Mutating a nanobody against bacterial heme oxygenase 2

The target was the bacterial heme oxygenase (staphylobilin-producing) 2: MFIAMNRFKIKLGCEQEFIDIWKGRDSYLNEVSGFQSFNLLQGATNEEYTLFSSHAVWESRAAFDAWTKSEAFRKAHANAGSRRDIYLGHPQLECFEAVI

The starting nanobody, numbered sequentially rather than by an antibody scheme, was: QVQLVESGGGMVQPGGSLRLSCAASGFTYNSYEDSWVRRAPGKGPEWVSTILGYTGSIDYADSVKGRFTISRDNAKNTLYLQMNSLKPEDTALYYCAKLTLTPYPPKAYWGQGTQVTVSS

A model of the two together, with the target as the first chain:
Amino acid sequence: MFIAMNRFKIKLGCEQEFIDIWKGRDSYLNEVSGFQSFNLLQGATNEEYTLFSSHAVWESRAAFDAWTKSEAFRKAHANAGSRRDIYLGHPQLECFEAVI
Amino acid sequence: QVQLVESGGGMVQPGGSLRLSCAASGFTYNSYEDSWVRRAPGKGPEWVSTILGYTGSIDYADSVKGRFTISRDNAKNTLYLQMNSLKPEDTALYYCAKLTLTPYPPKAYWGQGTQVTVSS
Repeated sequence: MFIAMNRFKIKLGCEQEFIDIWKGRDSYLNEVSGFQSFNLLQGATNEEYTLFSSHAVWESRAAFDAWTKSEAFRKAHANAGSRRDIYLGHPQLECFEAVI
Repeated sequence: QVQLVESGGGMVQPGGSLRLSCAASGFTYNSYEDSWVRRAPGKGPEWVSTILGYTGSIDYADSVKGRFTISRDNAKNTLYLQMNSLKPEDTALYYCAKLTLTPYPPKAYWGQGTQVTVSS
């Protein structure tokens, strides 16, 4: 089991706008073997931002790697990146292999 | 603020070579798939080449295999595309992109593009 997480620092007051962006996106994962589950997670809020993380579960690292080279991955990015001012910095990727 | 800026385009004769650069600023982590995408006149975007920042895995569109080489200099935070044996069909506006490695991606980063024109 391979887990990919992207950490987003979202400016205070922009949390619902950020959540709504995700609700409006397509994944095209019907075409992708080895995808298992997805959740958007809301974490702690501090004086500058609210932390969010995407949480995607793949059956293997190989399944994740194949998806990153797929047409489904490229289609999912159509019109992504038109937003600009709700993010502090840029998202940070962290990947994990399940060991238990 | 984060930004991607392409350079190195220009006019070249068939069979010629060009090296495209994509300077990234404001990015502190290697958390993306780095891609070159091109848009020929009157056509939609065409994926050209990819390097996955997390693994370094590289792939090419069949139309450019053996002629184009993607590379990355992490110290300079710069993505490159070496284009050899250029053909008129390679004429396009070339964009670099940093694509977020998540389903339902809310964000991707695109440059403004650099023009490549291959004609005699």

All structures and binding outcomes here were computed, not measured.

1. Predicted binding after L52Q and G53A was much weaker than that of the starting design, which remained the incumbent. In the binder's CDR2, Leu52 had rested against the target's Thr68, while Gly53 had no stable contact. The variant could not be placed reliably on the target. Glycine allows backbone shapes that alanine resists, so the loop may have been strained, but this round did not separate the two mutations.

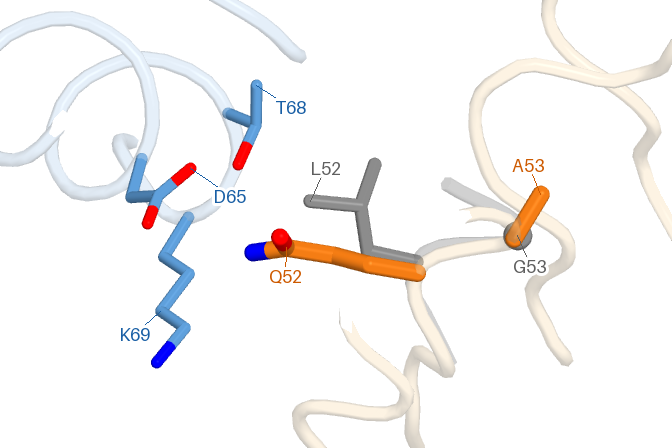
L52Q and G53A are overlaid on the earlier pose near target Asp65, Thr68 and Lys69, with old side chains gray, new ones orange and target residues blue. These views use one predicted model apiece and draw its polar contacts as dashes; only those that persist from model to model count as bonds in the text.

2. The predicted effect of P106A and A108D, both in CDR3, was beneficial to affinity, and the variant became the incumbent. Ala106 kept proline's contacts with target Phe8 and Trp22, gave up Phe18, and added a backbone hydrogen bond to Tyr87. Asp108 exchanged alanine's contact with target Ala80 for a hydrogen bond to His77. Elsewhere, binder Asp59 gained a salt bridge to target Arg74, and binder Thr102 lost its hydrogen bond to target Ser54. The new polar links plausibly outweighed the losses, though neither mutation could be credited alone.

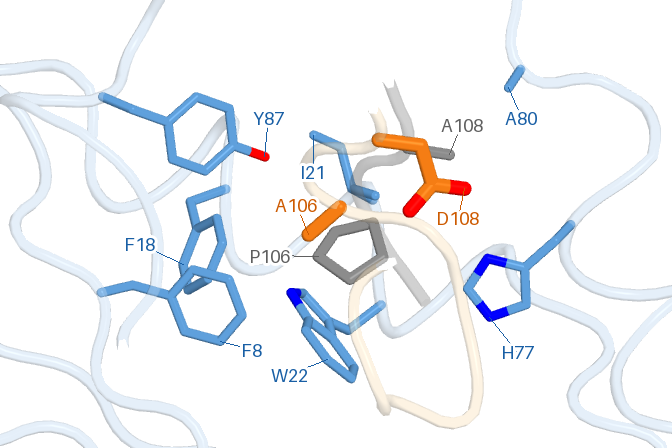
P106A and A108D are shown with target Phe8, Phe18, Trp22, His77, Ala80 and Tyr87.

3. Our calculations indicated that S57D with L101Y strongly disfavored complex formation. Ser57 in CDR2 had hydrogen-bonded to target Asp65 and Lys69, whereas aspartate held neither, perhaps repelled by Asp65. In CDR3, Tyr101 kept leucine's contacts with target Phe64, Thr68 and Leu93 but lost Phe73 and the backbone hydrogen bond to Asn6. Either mutation could have done the damage.

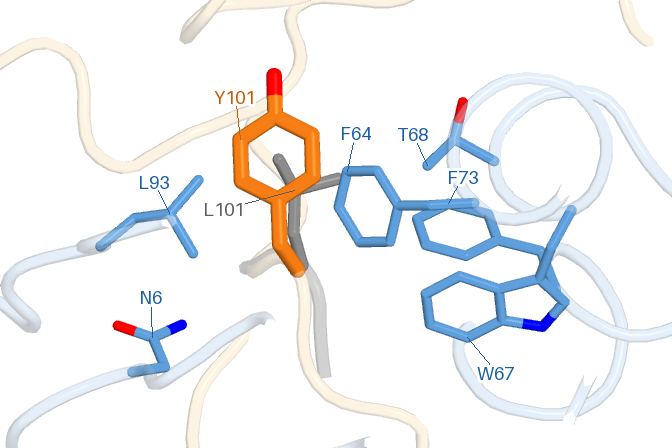
L101Y is shown among target Asn6, Phe64, Thr68, Phe73 and Leu93.

4. Binding after D59N was predicted to be much weaker. Asp59 in CDR2 had touched target Lys69 and formed the salt bridge with Arg74, and the variant had no dependable bound arrangement. Asparagine is nearly the same shape as aspartate but is neutral, which suggested that negative charge mattered beside these basic residues.

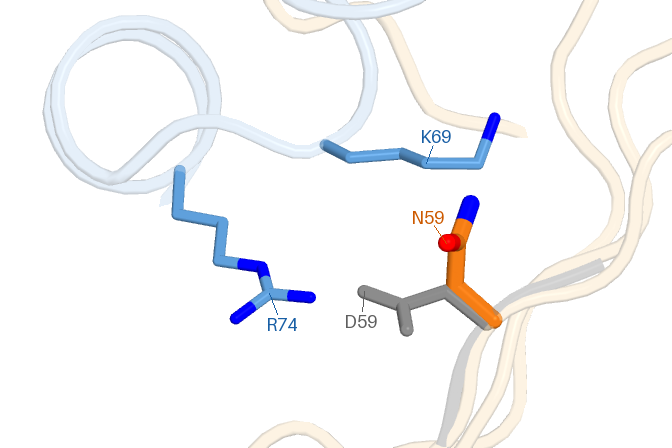
D59N is overlaid on the earlier pose beside target Lys69 and Arg74.

5. The expected effect of P103I on affinity was detrimental. Pro103 in CDR3 had lain against target Leu29 and Phe38. Isoleucine kept both and also reached Phe35, Ala56, Trp58 and Trp67, but binder Thr102 lost its backbone hydrogen bond to target His77. Proline's rigid ring may have held the loop in a shape worth more than the added hydrophobic contact.

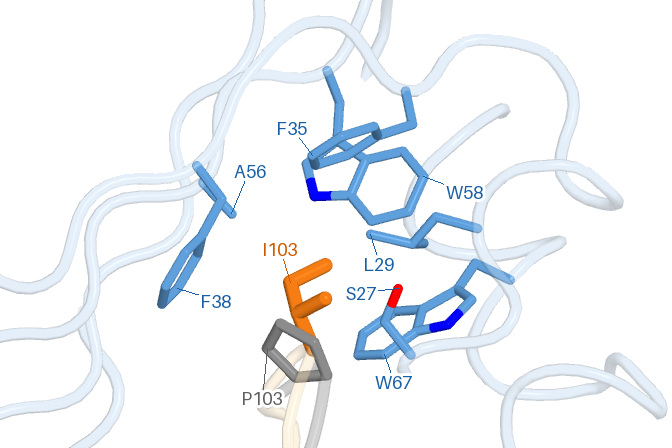
P103I is shown among target Leu29, Phe35, Phe38, Ala56, Trp58 and Trp67.

6. Our calculations indicated that E33A disfavored complex formation. Glu33 in CDR1 had both touched and hydrogen-bonded to target Thr68, whereas alanine met only Phe73. Nearby, binder Ser31 lost its hold on target Gln92 and Leu93. A methyl group may have been too small to keep this part of the loop seated.

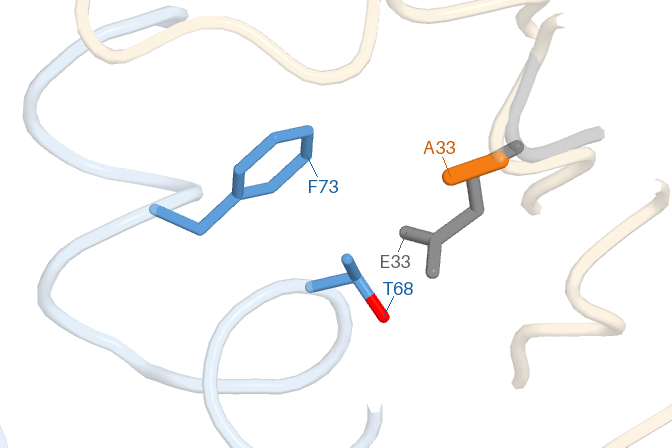
E33A is shown with target Thr68 and Phe73.

7. Modelled binding after L52M and L101M was much weaker. Binder Met52 added target Phe64 to leucine's contacts with Asp65 and Thr68. Binder Met101 retained most of leucine's partners but lost target Phe73, as tyrosine had. Branched leucine may have fitted that hydrophobic site better than flexible methionine, although the paired mutation left the cause uncertain.

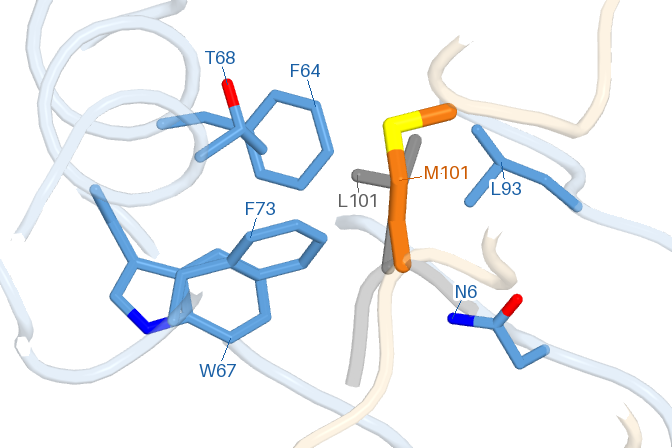
L101M is shown among target Asn6, Phe64, Thr68, Phe73 and Leu93.

8. For F27L with E33N, essentially no effect on affinity was expected, and neither was carried forward. In CDR1, Leu27 leaned on target His90, which phenylalanine had only grazed. Binder Asn33 hydrogen-bonded to the backbone of target Thr68 and touched Phe73. Binder Ser31 again lost links to target Gln92 and Leu93, but this time binder Tyr29 took them over, so gains and losses may have cancelled.

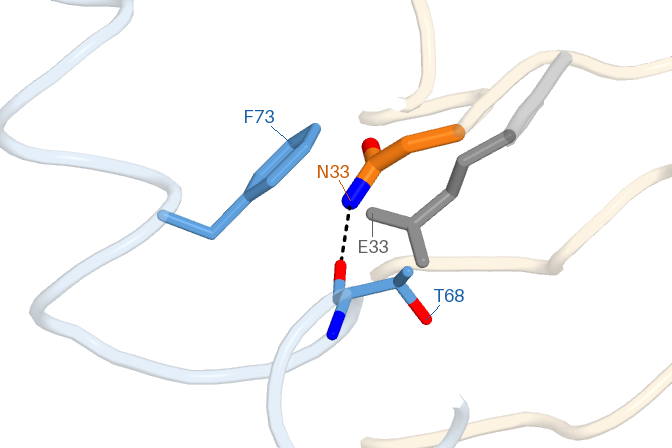
E33N is shown with target Thr68 and Phe73.

9. Our calculations indicated that F27T with P103S strongly disfavored complex formation. No trustworthy placement emerged from which to read new contacts. Binder Phe27 had only brushed target His90, whereas binder Pro103 had sat against the hydrophobic Leu29 and Phe38 of the target. A small, polar serine in place of that ring was the likelier cause, though it was not tested alone.

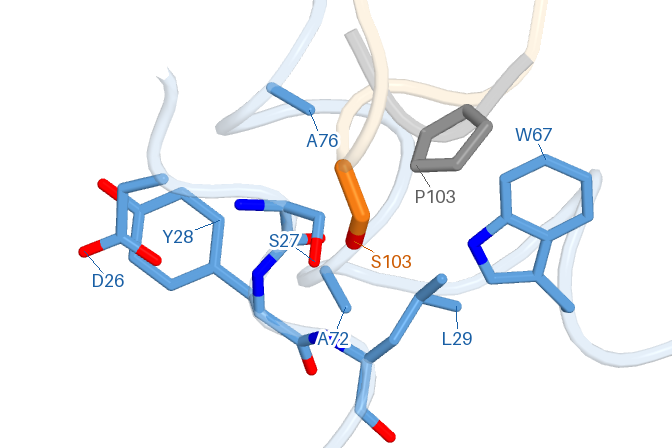
P103S is overlaid on the earlier pose near target Ser27, Tyr28, Leu29 and Trp67.

10. Predicted binding after L99I was weaker. Both side chains at this CDR3 position touched target Phe73 and His77, so the contacts did not explain the result. Isoleucine branches closer to the backbone, which might have suited the loop less well.

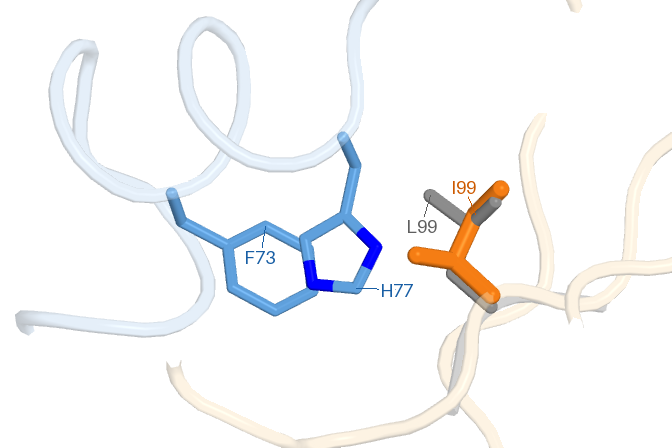
L99I is shown with target Phe73 and His77.

11. The computed effect of K107R and D108F on affinity was strongly detrimental. Binder Lys107 had formed a salt bridge with target Asp85 and lain along Tyr87 and Pro91, while binder Asp108 had hydrogen-bonded to target His77. The variant's position on the target was uncertain. Arginine preserved the positive charge, but a phenyl ring cannot make aspartate's hydrogen bond, so suspicion fell more on D108F.

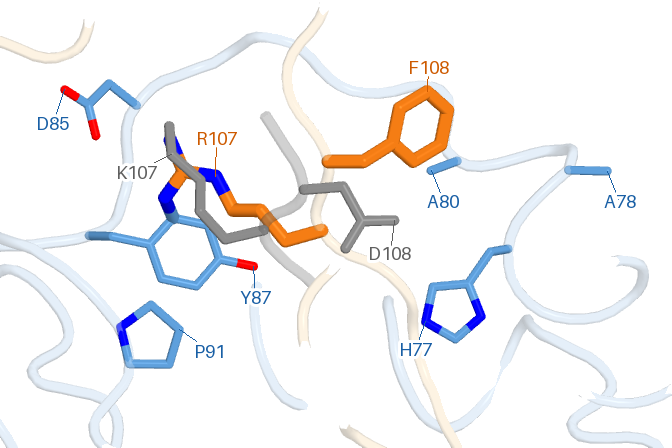
K107R and D108F are shown with target His77, Asp85, Tyr87 and Pro91.

12. Our calculations indicated that E33L with L52Q favored complex formation, and both joined the incumbent. Binder Leu33 gave up glutamate's hydrogen bond for nonpolar contact with target Thr68 and Phe73. Binder Gln52 stayed against target Thr68 but left Asp65, which gained a hydrogen bond from binder Thr55. Either adjustment could have helped. Since glutamine was acceptable here, G53A became the likelier problem in round 1, although the surrounding sequence differed.

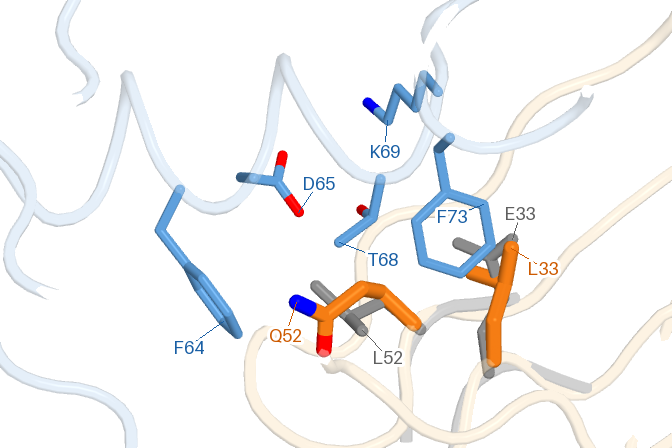
E33L and L52Q are shown with target Phe64, Asp65, Thr68, Lys69 and Phe73.

13. Predicted binding after D59E and Y109T was about the same, so the incumbent stood. Binder Glu59 still touched target Lys69 but lacked the salt bridge to Arg74, and Thr109 in CDR3 lost tyrosine's contact with target His90. Set beside D59N, this suggested that a negative charge at binder position 59 mattered more than that particular salt bridge.

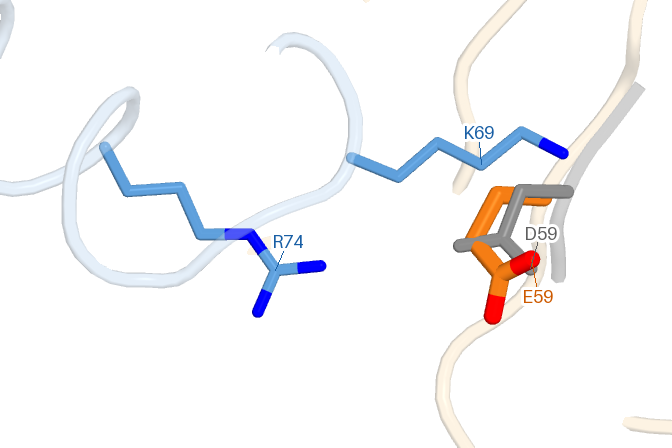
D59E is shown with target Lys69 and Arg74.

14. The predicted effect of A106L on affinity was detrimental. Leucine touched target Phe8 as well as Trp22, but alanine's backbone hydrogen bond to Tyr87 disappeared. Binder Thr102 also left target Trp22, and binder Asp59 lost its salt bridge. The larger side chain may have displaced CDR3 within this aromatic pocket.

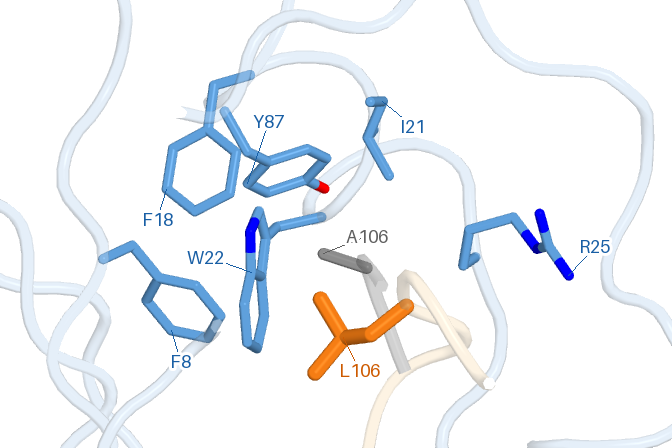
A106L is shown among target Phe8, Phe18, Trp22 and Tyr87.

15. Our calculations indicated that Y32F favored complex formation, making this variant the incumbent. Tyr32 in CDR1 had hydrogen-bonded to target His90 and the backbone of Pro91, and phenylalanine instead settled its ring against both residues. Binder Ser31 and Pro105 also gained contacts with target Gln92 and Ala80, respectively. Only a hydroxyl had been removed, so its hydrogen bonds may not have repaid the cost of taking it out of water.

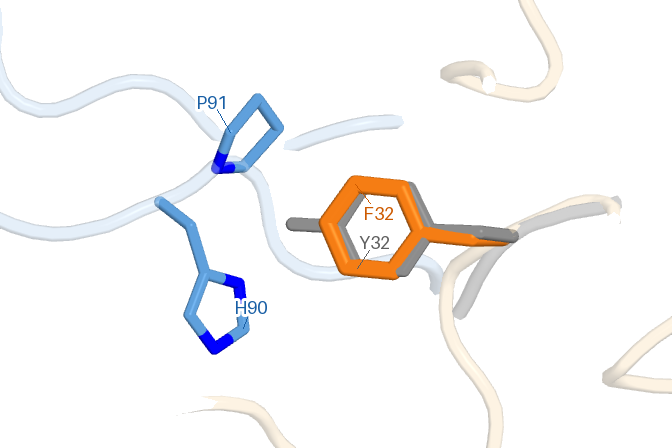
Y32F is shown with target His90 and Pro91.

16. Binding after Y54K and S57Y was computed to be much weaker. Tyr54 in CDR2 had nestled among target Phe2, Arg61, Leu93 and Cys95. Lysine found no lasting partner, perhaps because this patch is largely nonpolar and already carries a positive charge. Binder Tyr57 touched target Lys69 but lost serine's hydrogen bonds, and binder Thr55 lost its own to target Asp65. Together the mutations appeared to loosen much of CDR2.

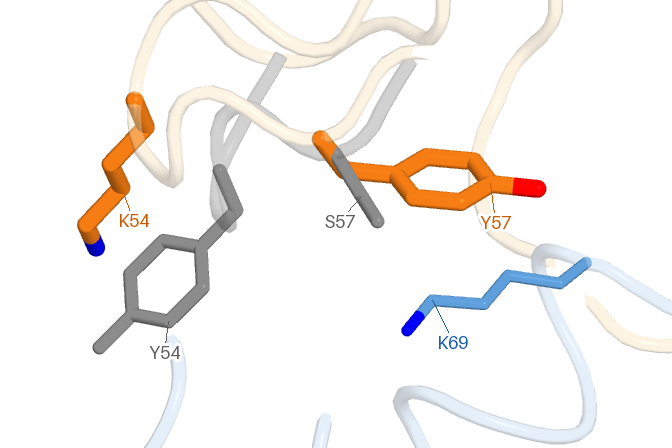
Y54K and S57Y are shown near target Lys69, with the old binder overlaid on the new pose.

17. For I58L, no appreciable effect on affinity was expected, and it was not kept. Both side chains at this CDR2 position merely skimmed target Lys69, which probably left little to gain or lose. The contacts that binder Ser31 and Pro105 had gained in round 15 vanished without evident cost.

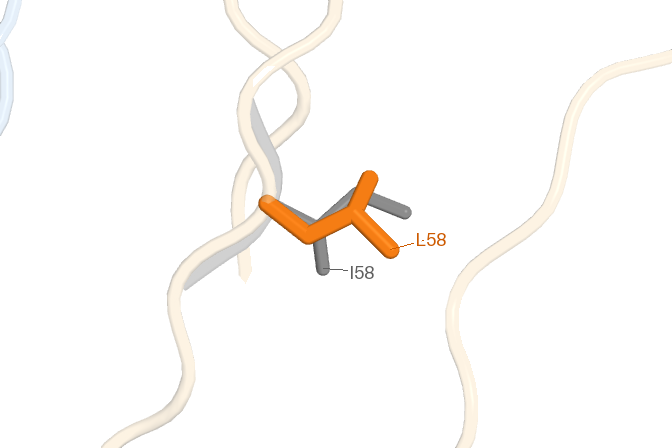
I58L is shown with no target residue near enough to draw.

18. Our calculations indicated that F32G with L33Y strongly disfavored complex formation. Binder Phe32 had rested on target His90 and Pro91, and binder Leu33 on target Phe73, but the variant found no convincing way to sit. Glycine removed a ring and probably loosened the backbone, while tyrosine may have crowded the adjacent site.

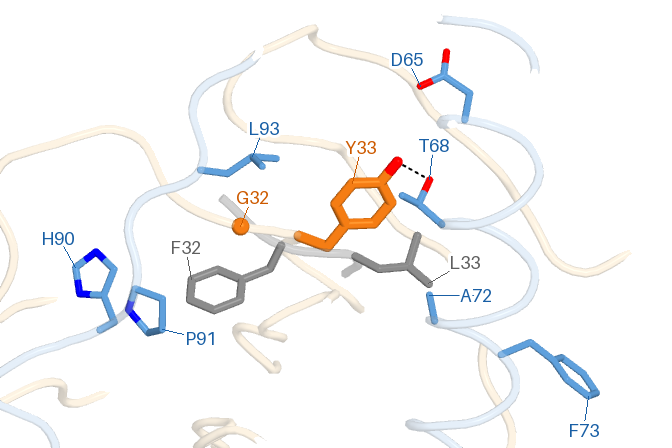
F32G and L33Y are shown with target Thr68, Phe73, His90 and Pro91.

19. Predicted binding after L33W and L99P was much weaker. Both binder leucines had touched target Phe73, and the modelled complex without them was too uncertain to interpret. Tryptophan's bulk, proline's constraint on the CDR3 backbone, or both could have been responsible.

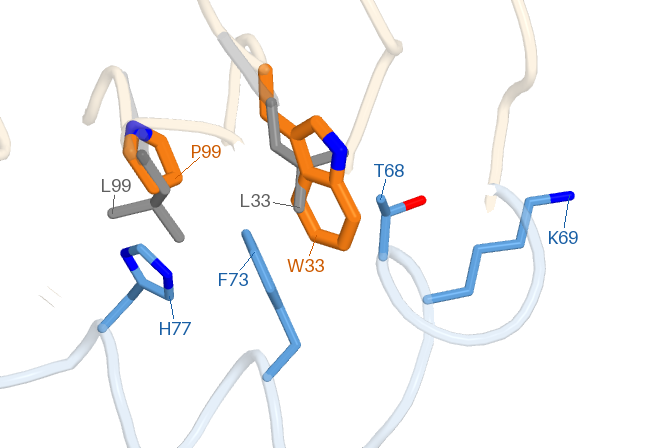
L33W and L99P are shown with target Thr68, Lys69, Phe73 and His77.

The best design was the incumbent from round 15, which carried Y32F, E33L, L52Q, P106A and A108D. It was predicted to bind far better than the start, through a confidently modelled interface. Its sequence was: QVQLVESGGGMVQPGGSLRLSCAASGFTYNSFLDSWVRRAPGKGPEWVSTIQGYTGSIDYADSVKGRFTISRDNAKNTLYLQMNSLKPEDTALYYCAKLTLTPYPAKDYWGQGTQVTVSS

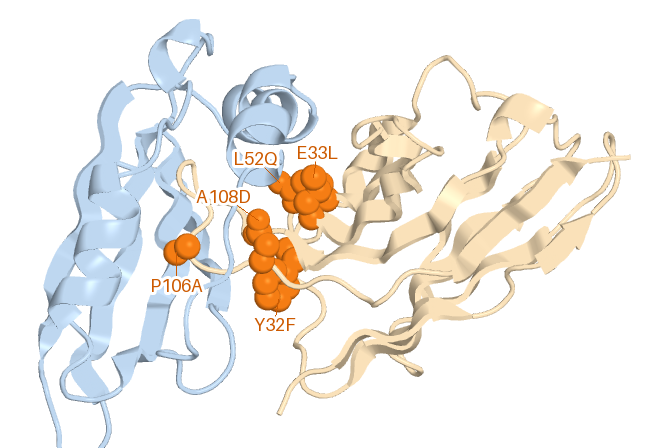
The whole final complex is shown with the target pale blue, the binder pale orange and the side chains that differ from the start as orange spheres.

The predictions favored a CDR3 that fitted the target's aromatic and hydrophobic surfaces without extra bulk. That meant binder Leu99 and probably Leu101 against target Phe73, and binder Pro103 against target Leu29 and Phe38. It also meant a small binder Ala106 beside target Trp22, its backbone bonded to Tyr87, together with binder Asp108 hydrogen-bonded to target His77. Binder Tyr104 made broad contact around target Trp22 and Phe38 but was never varied.

In CDR1, the predictions favored phenylalanine at position 32, facing target His90 and Pro91, and a medium-sized side chain at 33, where leucine did best when paired with binder Gln52. In CDR2, they favored a negative charge at 59, near target Lys69 and Arg74. Evidence from paired mutations also supported keeping the binder's Gly53, its aromatic Tyr54, and its small Ser57, which hydrogen-bonded to target Asp65 and Lys69.

The predictions argued against neutralizing binder position 59, shrinking 33 to alanine, enlarging 106 to leucine, or putting isoleucine at 99 or 103. Less certainly, they argued against large aromatics at 33, 57, 101 and 108. Added contact alone did not ensure better predicted binding, and preserving the loops' shapes and backbone hydrogen bonds appeared to matter more.